Nanobody variants against bacterial ribosomal protein uL24

A phenylalanine, set between an arginine and a proline on a beta strand, marks the site this nanobody is modelled to cover on uL24, a protein of the bacterial large ribosomal subunit. All structures and binding effects here are computed rather than measured, so they may be mistaken.

Target sequence: MKIKTGDKVRVITGKEKGKEGAVLQVFPQLERVVVEGINLSTRHLRARSKDAPGQKIRFPAPIHISNVSLISAKSGKSGRVGYKIIEKDGVRTKIRVLRSKGTSEDIE

Starting nanobody: QLQLQESGPGLVKPSETLSLTCTVSGGSVSGSDYFWGWIRQPPGKGLEWIGHILGGGSTTYNPSLENRVTISVDTSKNQFSLKLSSVTAADTAVYYCARATLLQLMRGDLEAWYRGQGTLVTVSS

Predicted structure:
């Protein structure tokens, strides 16, 4: 998946636009990620008895990857994830690059 | 072989701060796959979620307690902790440190969370 756990991302749409955080978990099949401190949601648990009253649990809910951009830890630039193929010792490996306004930066 | 062990004083005076530490063995608090948290059970009552922390330091608290609670992580010691300020007798409970996945948080089934044996903290003069 283009976005990986541990990546730093910026929200680019919605009410939390401009906020940044680390990717905590990735859901590739849903094209969603969980980002630290972002999209905090509440689960309401109903009361089950007078001795087990209702309560609220908060958690960072998944957001679609189209709503975030990757931030390079090295340069601080944000952009889209691209790939390039490198060859070392006869082994071809695809690595991620950050593409920003006509430039590319290795991020691995 | 994951083990969670609560430690801290079992008796706290009213108005003081309850302080507990959870030592994690057989796993790491610094990963991104789990939320590390505290739940409690007052005598004769159900489980109550206090809050959780991720290895990067991001916290989320029960709104009913958030003005009094601080949860922190010390990745070098593989520990996380709870401080609950200004305690009253209503804070007397068995306190558990716990580990949850995102799905377990979303379901809210606190009994299904992996947790330690628990430690009784009594708030009394």
């Amino acid at each position: 998946m283009k976005i990986k756990t541990g990546d730093k991302v910026r929200v680019i749409t919605g009410k939390e636009k401009g906020k940044e955080g680390a990717v905590l978990q990735v859901f590739p099949q849903l094209e969603r990620v969980v980002v630290e401190g972002i999209n905090l949601s509440t689960r309401h648990l109903r009361a089950r008895s007078k001795d087990a009253p209702g309560q609220k649990i908060r958690f960072p809910a998944p957001i679609h990857i189209s709503n975030v951009s990757l931030i390079s830890a090295k340069s601080g630039k944000s952009g889209r994830v691209g790939y390039k193929i490198i060859e070392k010792d006869g082994v071809r490996t695809k690595i991620r690059v950050l593409r920003s306004k006509g430039t590319s930066e290795d991020i691995e | 072989q994951l083990q969670l062990q609560e430690s801290g004083p079992g008796l706290v005076k009213p108005s003081e701060t309850l302080s507990l530490t959870c030592t994690v063995s057989g796993g790491s608090v610094s990963g991104s796959d789990y939320f590390w948290g505290w739940i409690r059970q007052p005598p004769g009552k159900g489980l109550e979620w206090i809050g959780h922390i991720l290895g990067g330091g991001s916290t989320t608290y029960n709104p009913s307690l958030e003005n009094r609670v601080t949860i922190s992580v010390d990745t070098s010691k593989n520990q996380f902790s709870l401080k609950l300020s200004s305690v009253t007798a209503a804070d007397t409970a068995v306190y558990y440190c716990a580990r949850a996945t995102l799905l377990q948080l979303m379901r809210g089934d606190l009994e299904a969370w992996y947790r330690g044996q628990g430690t009784l903290v009594t708030v009394s003069s």

Residues are numbered sequentially along each chain, without an antibody scheme. At the start, the binder's CDR3 loop lays Leu105 and Met106 against that phenylalanine, target Phe59. CDR1 meets target Pro60, CDR2 reaches target Leu24, Glu36 and Arg58, and the framework runs along target Gln55 to Arg58. Each variant is compared with the parent sequence, the best design up to that point.

1. With isoleucine in place of Ser32 in CDR1 and phenylalanine in place of Leu102 in CDR3, predicted binding is essentially unchanged. Ser32 only grazes target Leu24, whereas isoleucine rests against both Leu24 and Thr5. Phe102 keeps target Phe27 and trades Pro62 for Gln25, Val34 and Phe59. The extra contacts bring no net benefit, and neither mutation is kept.

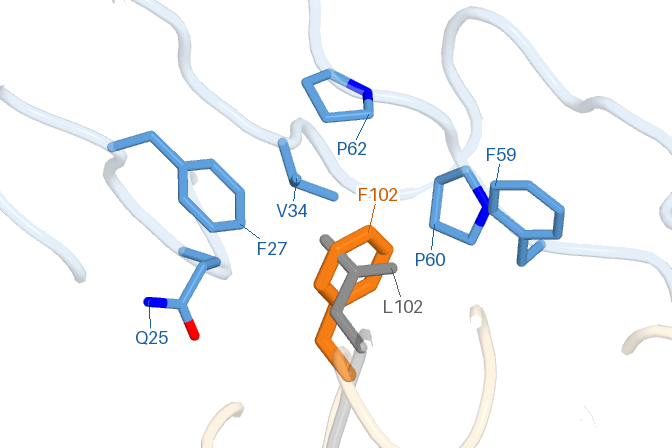
Phenylalanine (orange) in place of Leu102 (gray), with target residues including Phe27, Phe59 and Pro62 in blue. The close-ups each come from a single predicted structure, whose polar contacts are dashed; the text goes by what most predictions agree on, which may be fewer bonds.

2. Glycine in place of Ser32, together with arginine in place of Thr60 in CDR2, scores far below the parent sequence. No reliable bound structure emerges, so the new contacts are unknown. Thr60 lies against target Arg58, where a second positive charge could be repelled, but glycine might also loosen CDR1.

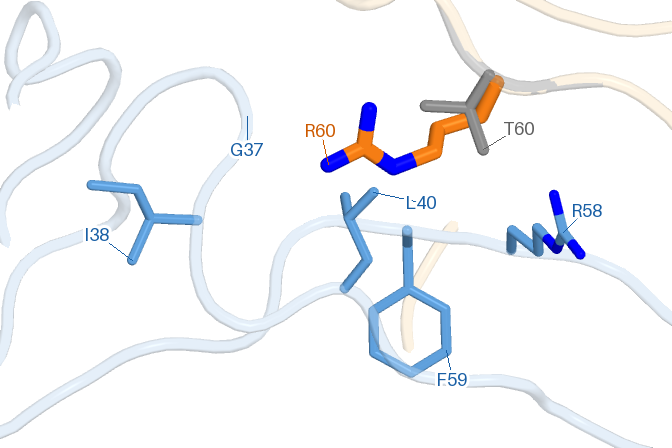
Arginine in place of Thr60, superimposed on the parent's pose near target Leu40 and Arg58.

3. Tyrosine in place of Thr60 is predicted to boost binding. Threonine touches only target Arg58, while the ring also reaches Leu40 and Pro60, and binder Ser58 gains a hydrogen bond to target Glu36. A broad aromatic face probably covers this largely nonpolar patch better than a short side chain can. This variant becomes the parent sequence.

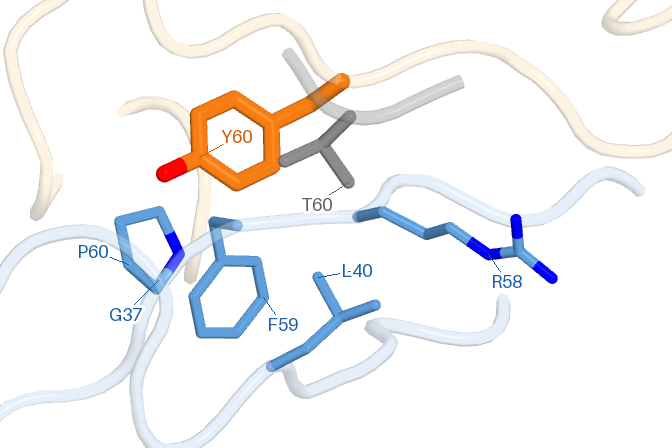
Tyrosine in place of Thr60, beside target Leu40, Arg58 and Pro60.

4. Glutamate in place of Tyr60 reduces predicted binding. It still meets target Leu40 and Arg58, but loses Pro60 and forms no salt bridge with the arginine. Covering the patch seems to matter more than offering an opposite charge, and Tyr60 stays.

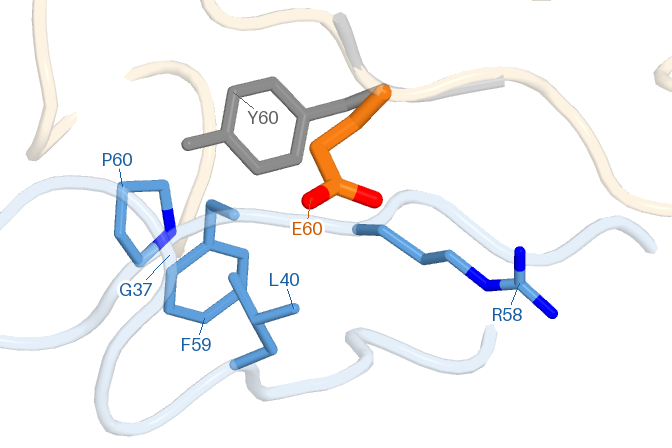
Glutamate in place of Tyr60, with target Leu40, Arg58 and Pro60.

5. Arginine in place of Leu54 in CDR2 is predicted to be harmless, though no help. Like leucine, it leans on target Leu24, plausibly through the hydrocarbon part of its side chain. Binder Ser32 loses its contacts with target Leu24 and Gln25 at no apparent net cost. The parent sequence keeps Leu54.

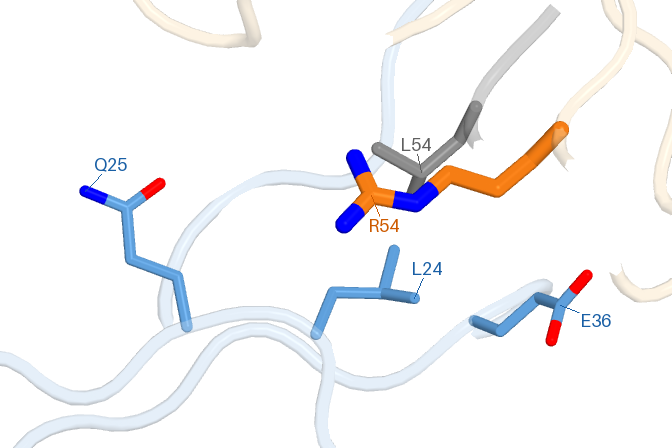
Arginine in place of Leu54, near target Leu24, Gln25 and Glu36.

6. With arginine in place of Gly57 and tryptophan in place of Tyr60, both in CDR2, predicted binding is improved. Glycine has no lasting contact, whereas Arg57 forms a salt bridge with target Glu36. Trp60 holds target Arg58 and Pro60 and exchanges Leu40 for Leu24, which binder Ser32 releases. The charge pair, the larger ring or both could account for the gain. Both mutations are carried forward.

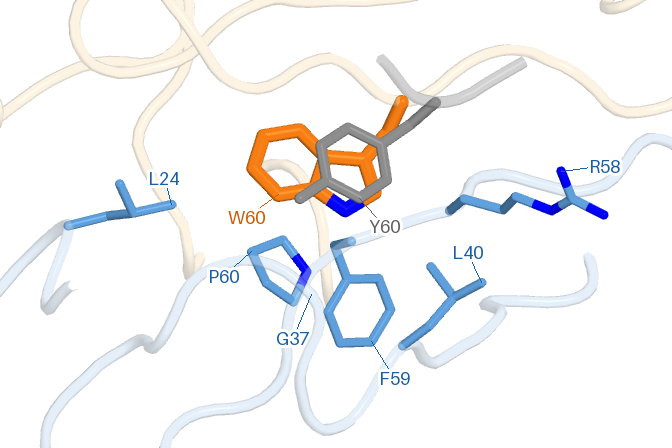
Tryptophan in place of Tyr60, among target Leu24, Leu40, Arg58 and Pro60.

7. Glycine in place of Phe35 in CDR1 and lysine in place of Leu110 in CDR3 are together predicted to diminish binding severely. The variant cannot be placed on the target with confidence. In the parent sequence, Phe35 covers target Pro60 and Leu110 sits against target Ile57. Removing a ring and putting a charge by a hydrophobic residue could each be costly, and both mutations are dropped.

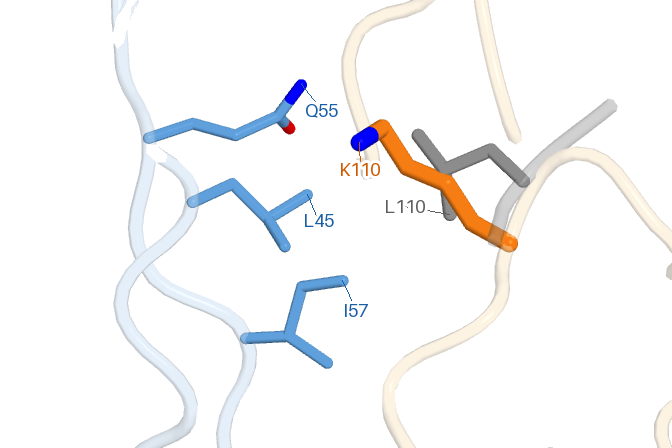
Lysine in place of Leu110, overlaid on the parent's pose by target Leu45, Gln55 and Ile57.

8. Phenylalanine in place of Leu102, this time alone, scores far below the parent sequence. Both side chains touch target Phe27, Phe59 and Pro62, and binder Ser32 and Met106 even gain hydrogen bonds to target Leu24 and Arg43, respectively. The contacts do not explain the loss. The same mutation is tolerated in variant 1, so its effect may depend on Ile32 or on the earlier CDR2. Leu102 remains.

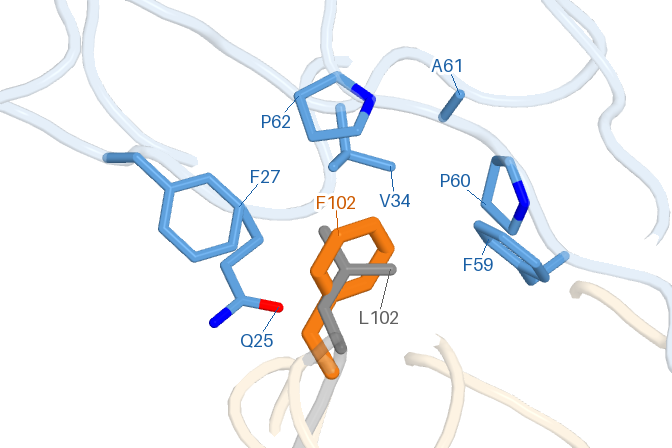
Phenylalanine in place of Leu102, facing target Phe27, Phe59 and Pro62.

9. Methionine in place of Tyr61 in CDR2 leaves predicted binding about the same. Either side chain only brushes target Arg58, so there is probably little to gain or lose. The mutation is not kept.

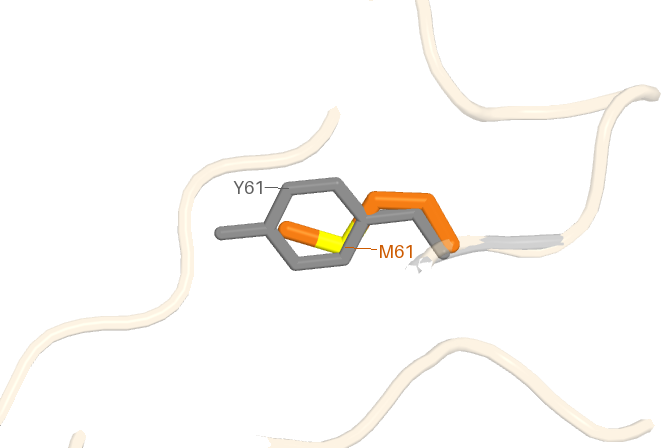
Methionine in place of Tyr61, with no target residue near enough to draw.

10. Tryptophan in place of Phe35 is predicted to be harmful. It retains target Pro60 and adds packing and a hydrogen bond with target Gln25. However, binder Leu105 comes away from target Phe59, and binder Leu110 from target Ile57. The bulky double ring may win its local contacts at the expense of CDR3's fit. The parent sequence stands.

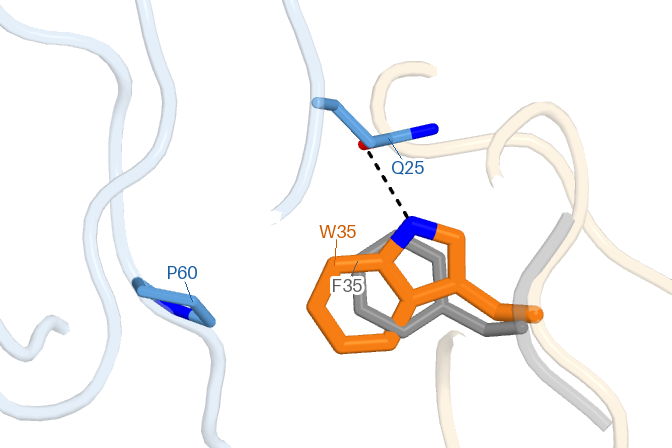
Tryptophan in place of Phe35, next to target Gln25 and Pro60.

11. With methionine in place of Leu105 in CDR3, predicted binding is reduced. Both residues lie on target Phe59, so the contacts offer no explanation. Branched leucine, which stays, may fit the ring more snugly than a flexible methionine does.

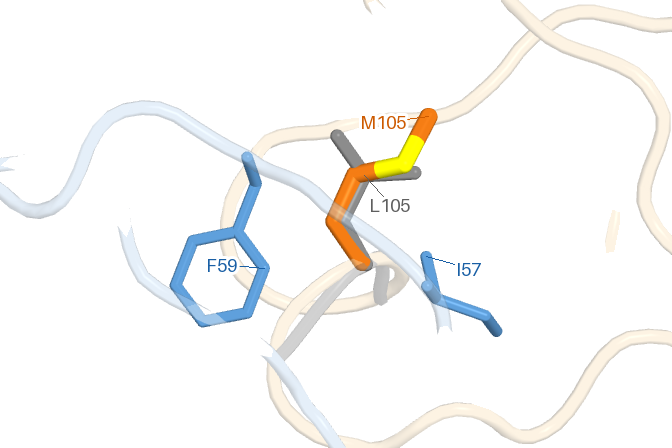
Methionine in place of Leu105, beside target Ile57 and Phe59.

12. Glutamate in place of Tyr61 scores about level with the parent sequence and is set aside. Contact with target Arg58 remains marginal despite the new negative charge. Together with variant 9, this suggests that the side chain here contributes little to the interface.

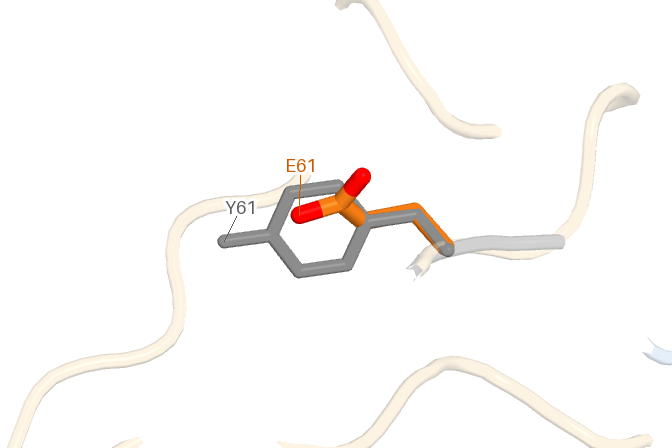
Glutamate in place of Tyr61, with no target residue in drawing range.

13. Tryptophan in place of Leu54 and phenylalanine in place of Arg57 sharply reduce predicted binding. Trp54 keeps target Leu24 and adds Gln25, while binder Asp33 loses its backbone hydrogen bond to that glutamine. Phe57 touches target Leu24 and Glu36 but cannot form arginine's salt bridge. The lost charge pair and crowding by two rings are both plausible causes, and neither mutation is retained.

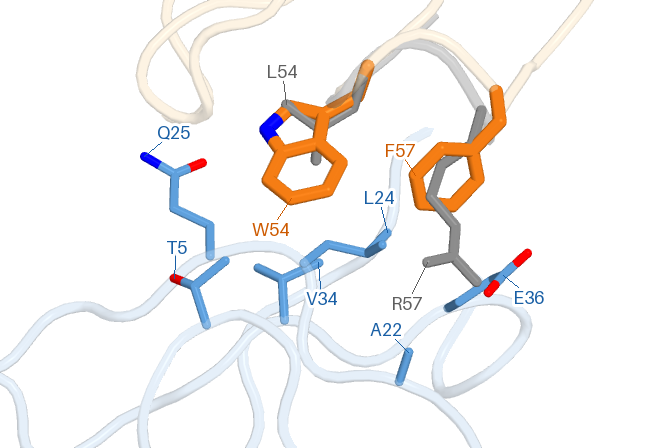
Tryptophan in place of Leu54 and phenylalanine in place of Arg57, near target Leu24, Gln25 and Glu36.

14. Tyrosine in place of Glu111 in CDR3 is predicted to be neutral. Neither residue holds a stable contact with the target, which probably explains why so different a side chain matters so little. Glu111 stays.

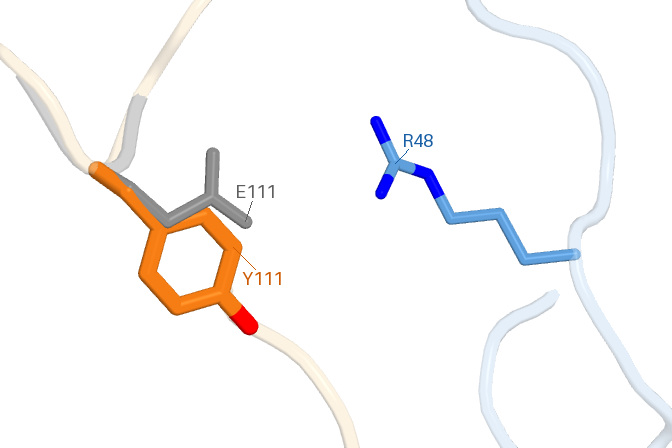
Tyrosine in place of Glu111, with target Arg48.

15. Tyrosine in place of Phe35 scores above the parent sequence. The ring stays on target Pro60 and now also packs against Gln25, to which its hydroxyl makes a hydrogen bond, while binder Asp33 loses its backbone bond to that residue. Tryptophan has the same partners in variant 10, but tyrosine preserves the contacts of binder Leu105 and Leu110. It seems to supply a polar group without excess bulk, and it joins the parent sequence.

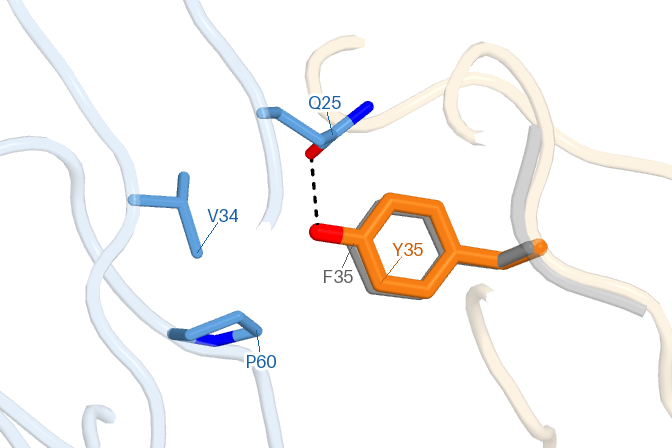
Tyrosine in place of Phe35, next to target Gln25 and Pro60.

16. Valine in place of Leu102, paired with tryptophan in place of Glu111, is predicted to be very harmful. The shorter valine keeps target Phe27 and Pro62 but no longer reaches Phe59. Glu111 now skims target Arg48, whereas tryptophan finds no steady partner. Since position 111 tolerates tyrosine, valine is the likelier cause, although it is not tested alone. Both mutations are discarded.

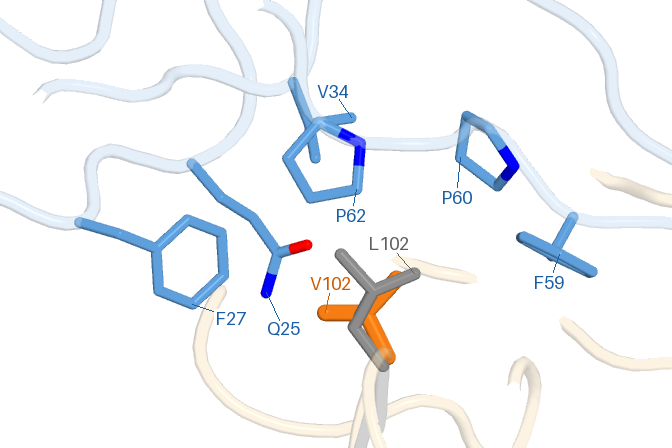
Valine in place of Leu102, facing target Phe27, Phe59 and Pro62.

17. With isoleucine in place of Leu110, predicted binding is about unchanged. The new side chain keeps target Ile57 and adds Leu45, suggesting that either branched hydrophobic residue suits this spot. Leu110 is retained.

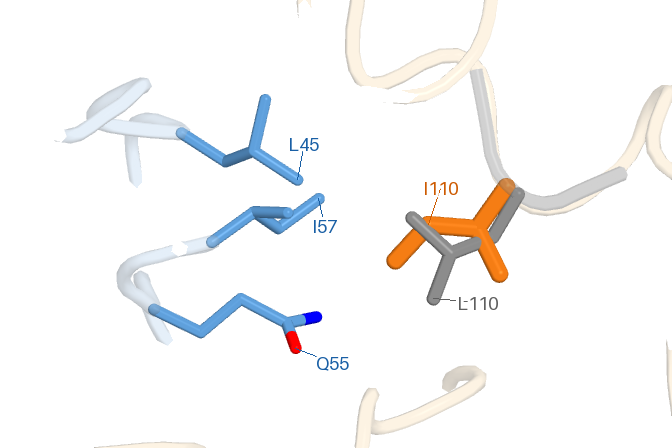
Isoleucine in place of Leu110, by target Leu45, Gln55 and Ile57.

The best design is variant 15, which carries tyrosine in place of Phe35, arginine in place of Gly57 and tryptophan in place of Thr60. Its predicted binding is greatly improved over the start, and its interface is modelled with confidence.

Final nanobody: QLQLQESGPGLVKPSETLSLTCTVSGGSVSGSDYYWGWIRQPPGKGLEWIGHILGGRSTWYNPSLENRVTISVDTSKNQFSLKLSSVTAADTAVYYCARATLLQLMRGDLEAWYRGQGTLVTVSS

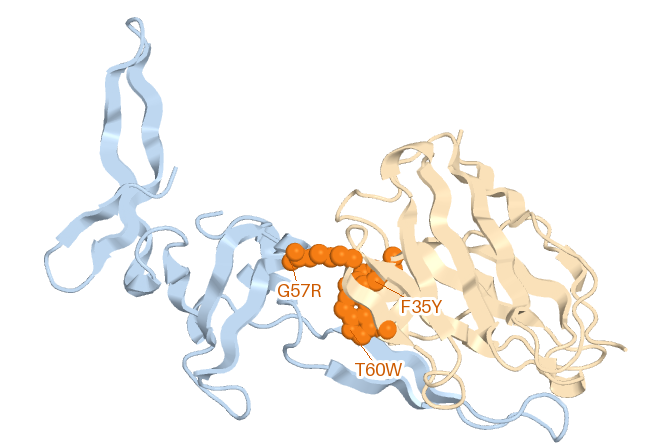
The final complex, with the target pale blue, the binder pale orange, and binder Tyr35, Arg57 and Trp60 as orange spheres.

The predictions favor a binder that covers target Phe59 and Pro60 with well-fitted nonpolar surfaces and pairs with the polar residues nearby. Binder position 60 does best with a large aromatic side chain over target Arg58 and Pro60, and position 35 with a tyrosine spanning target Pro60 and Gln25. Arginine at 57 complements target Glu36, though its benefit is never separated from that of Trp60. In CDR3, the preference is for leucine at 102 and 105 around target Phe59, and for leucine or isoleucine at 110 against target Ile57. Framework contacts, including binder Trp49 along the strand and the salt bridge from binder Glu66 to target Arg58, are present at both start and finish but go untested.

The predictions argue against glutamate at 60, tryptophan at 35, methionine at 105 and, as a lone mutation, phenylalanine at 102. Paired mutations also cast doubt on positive charge at 60 or 110, glycine at 35, valine at 102, and rings at both 54 and 57. Positions 61 and 111 appear to offer little, and added contacts alone are no guarantee of better predicted binding.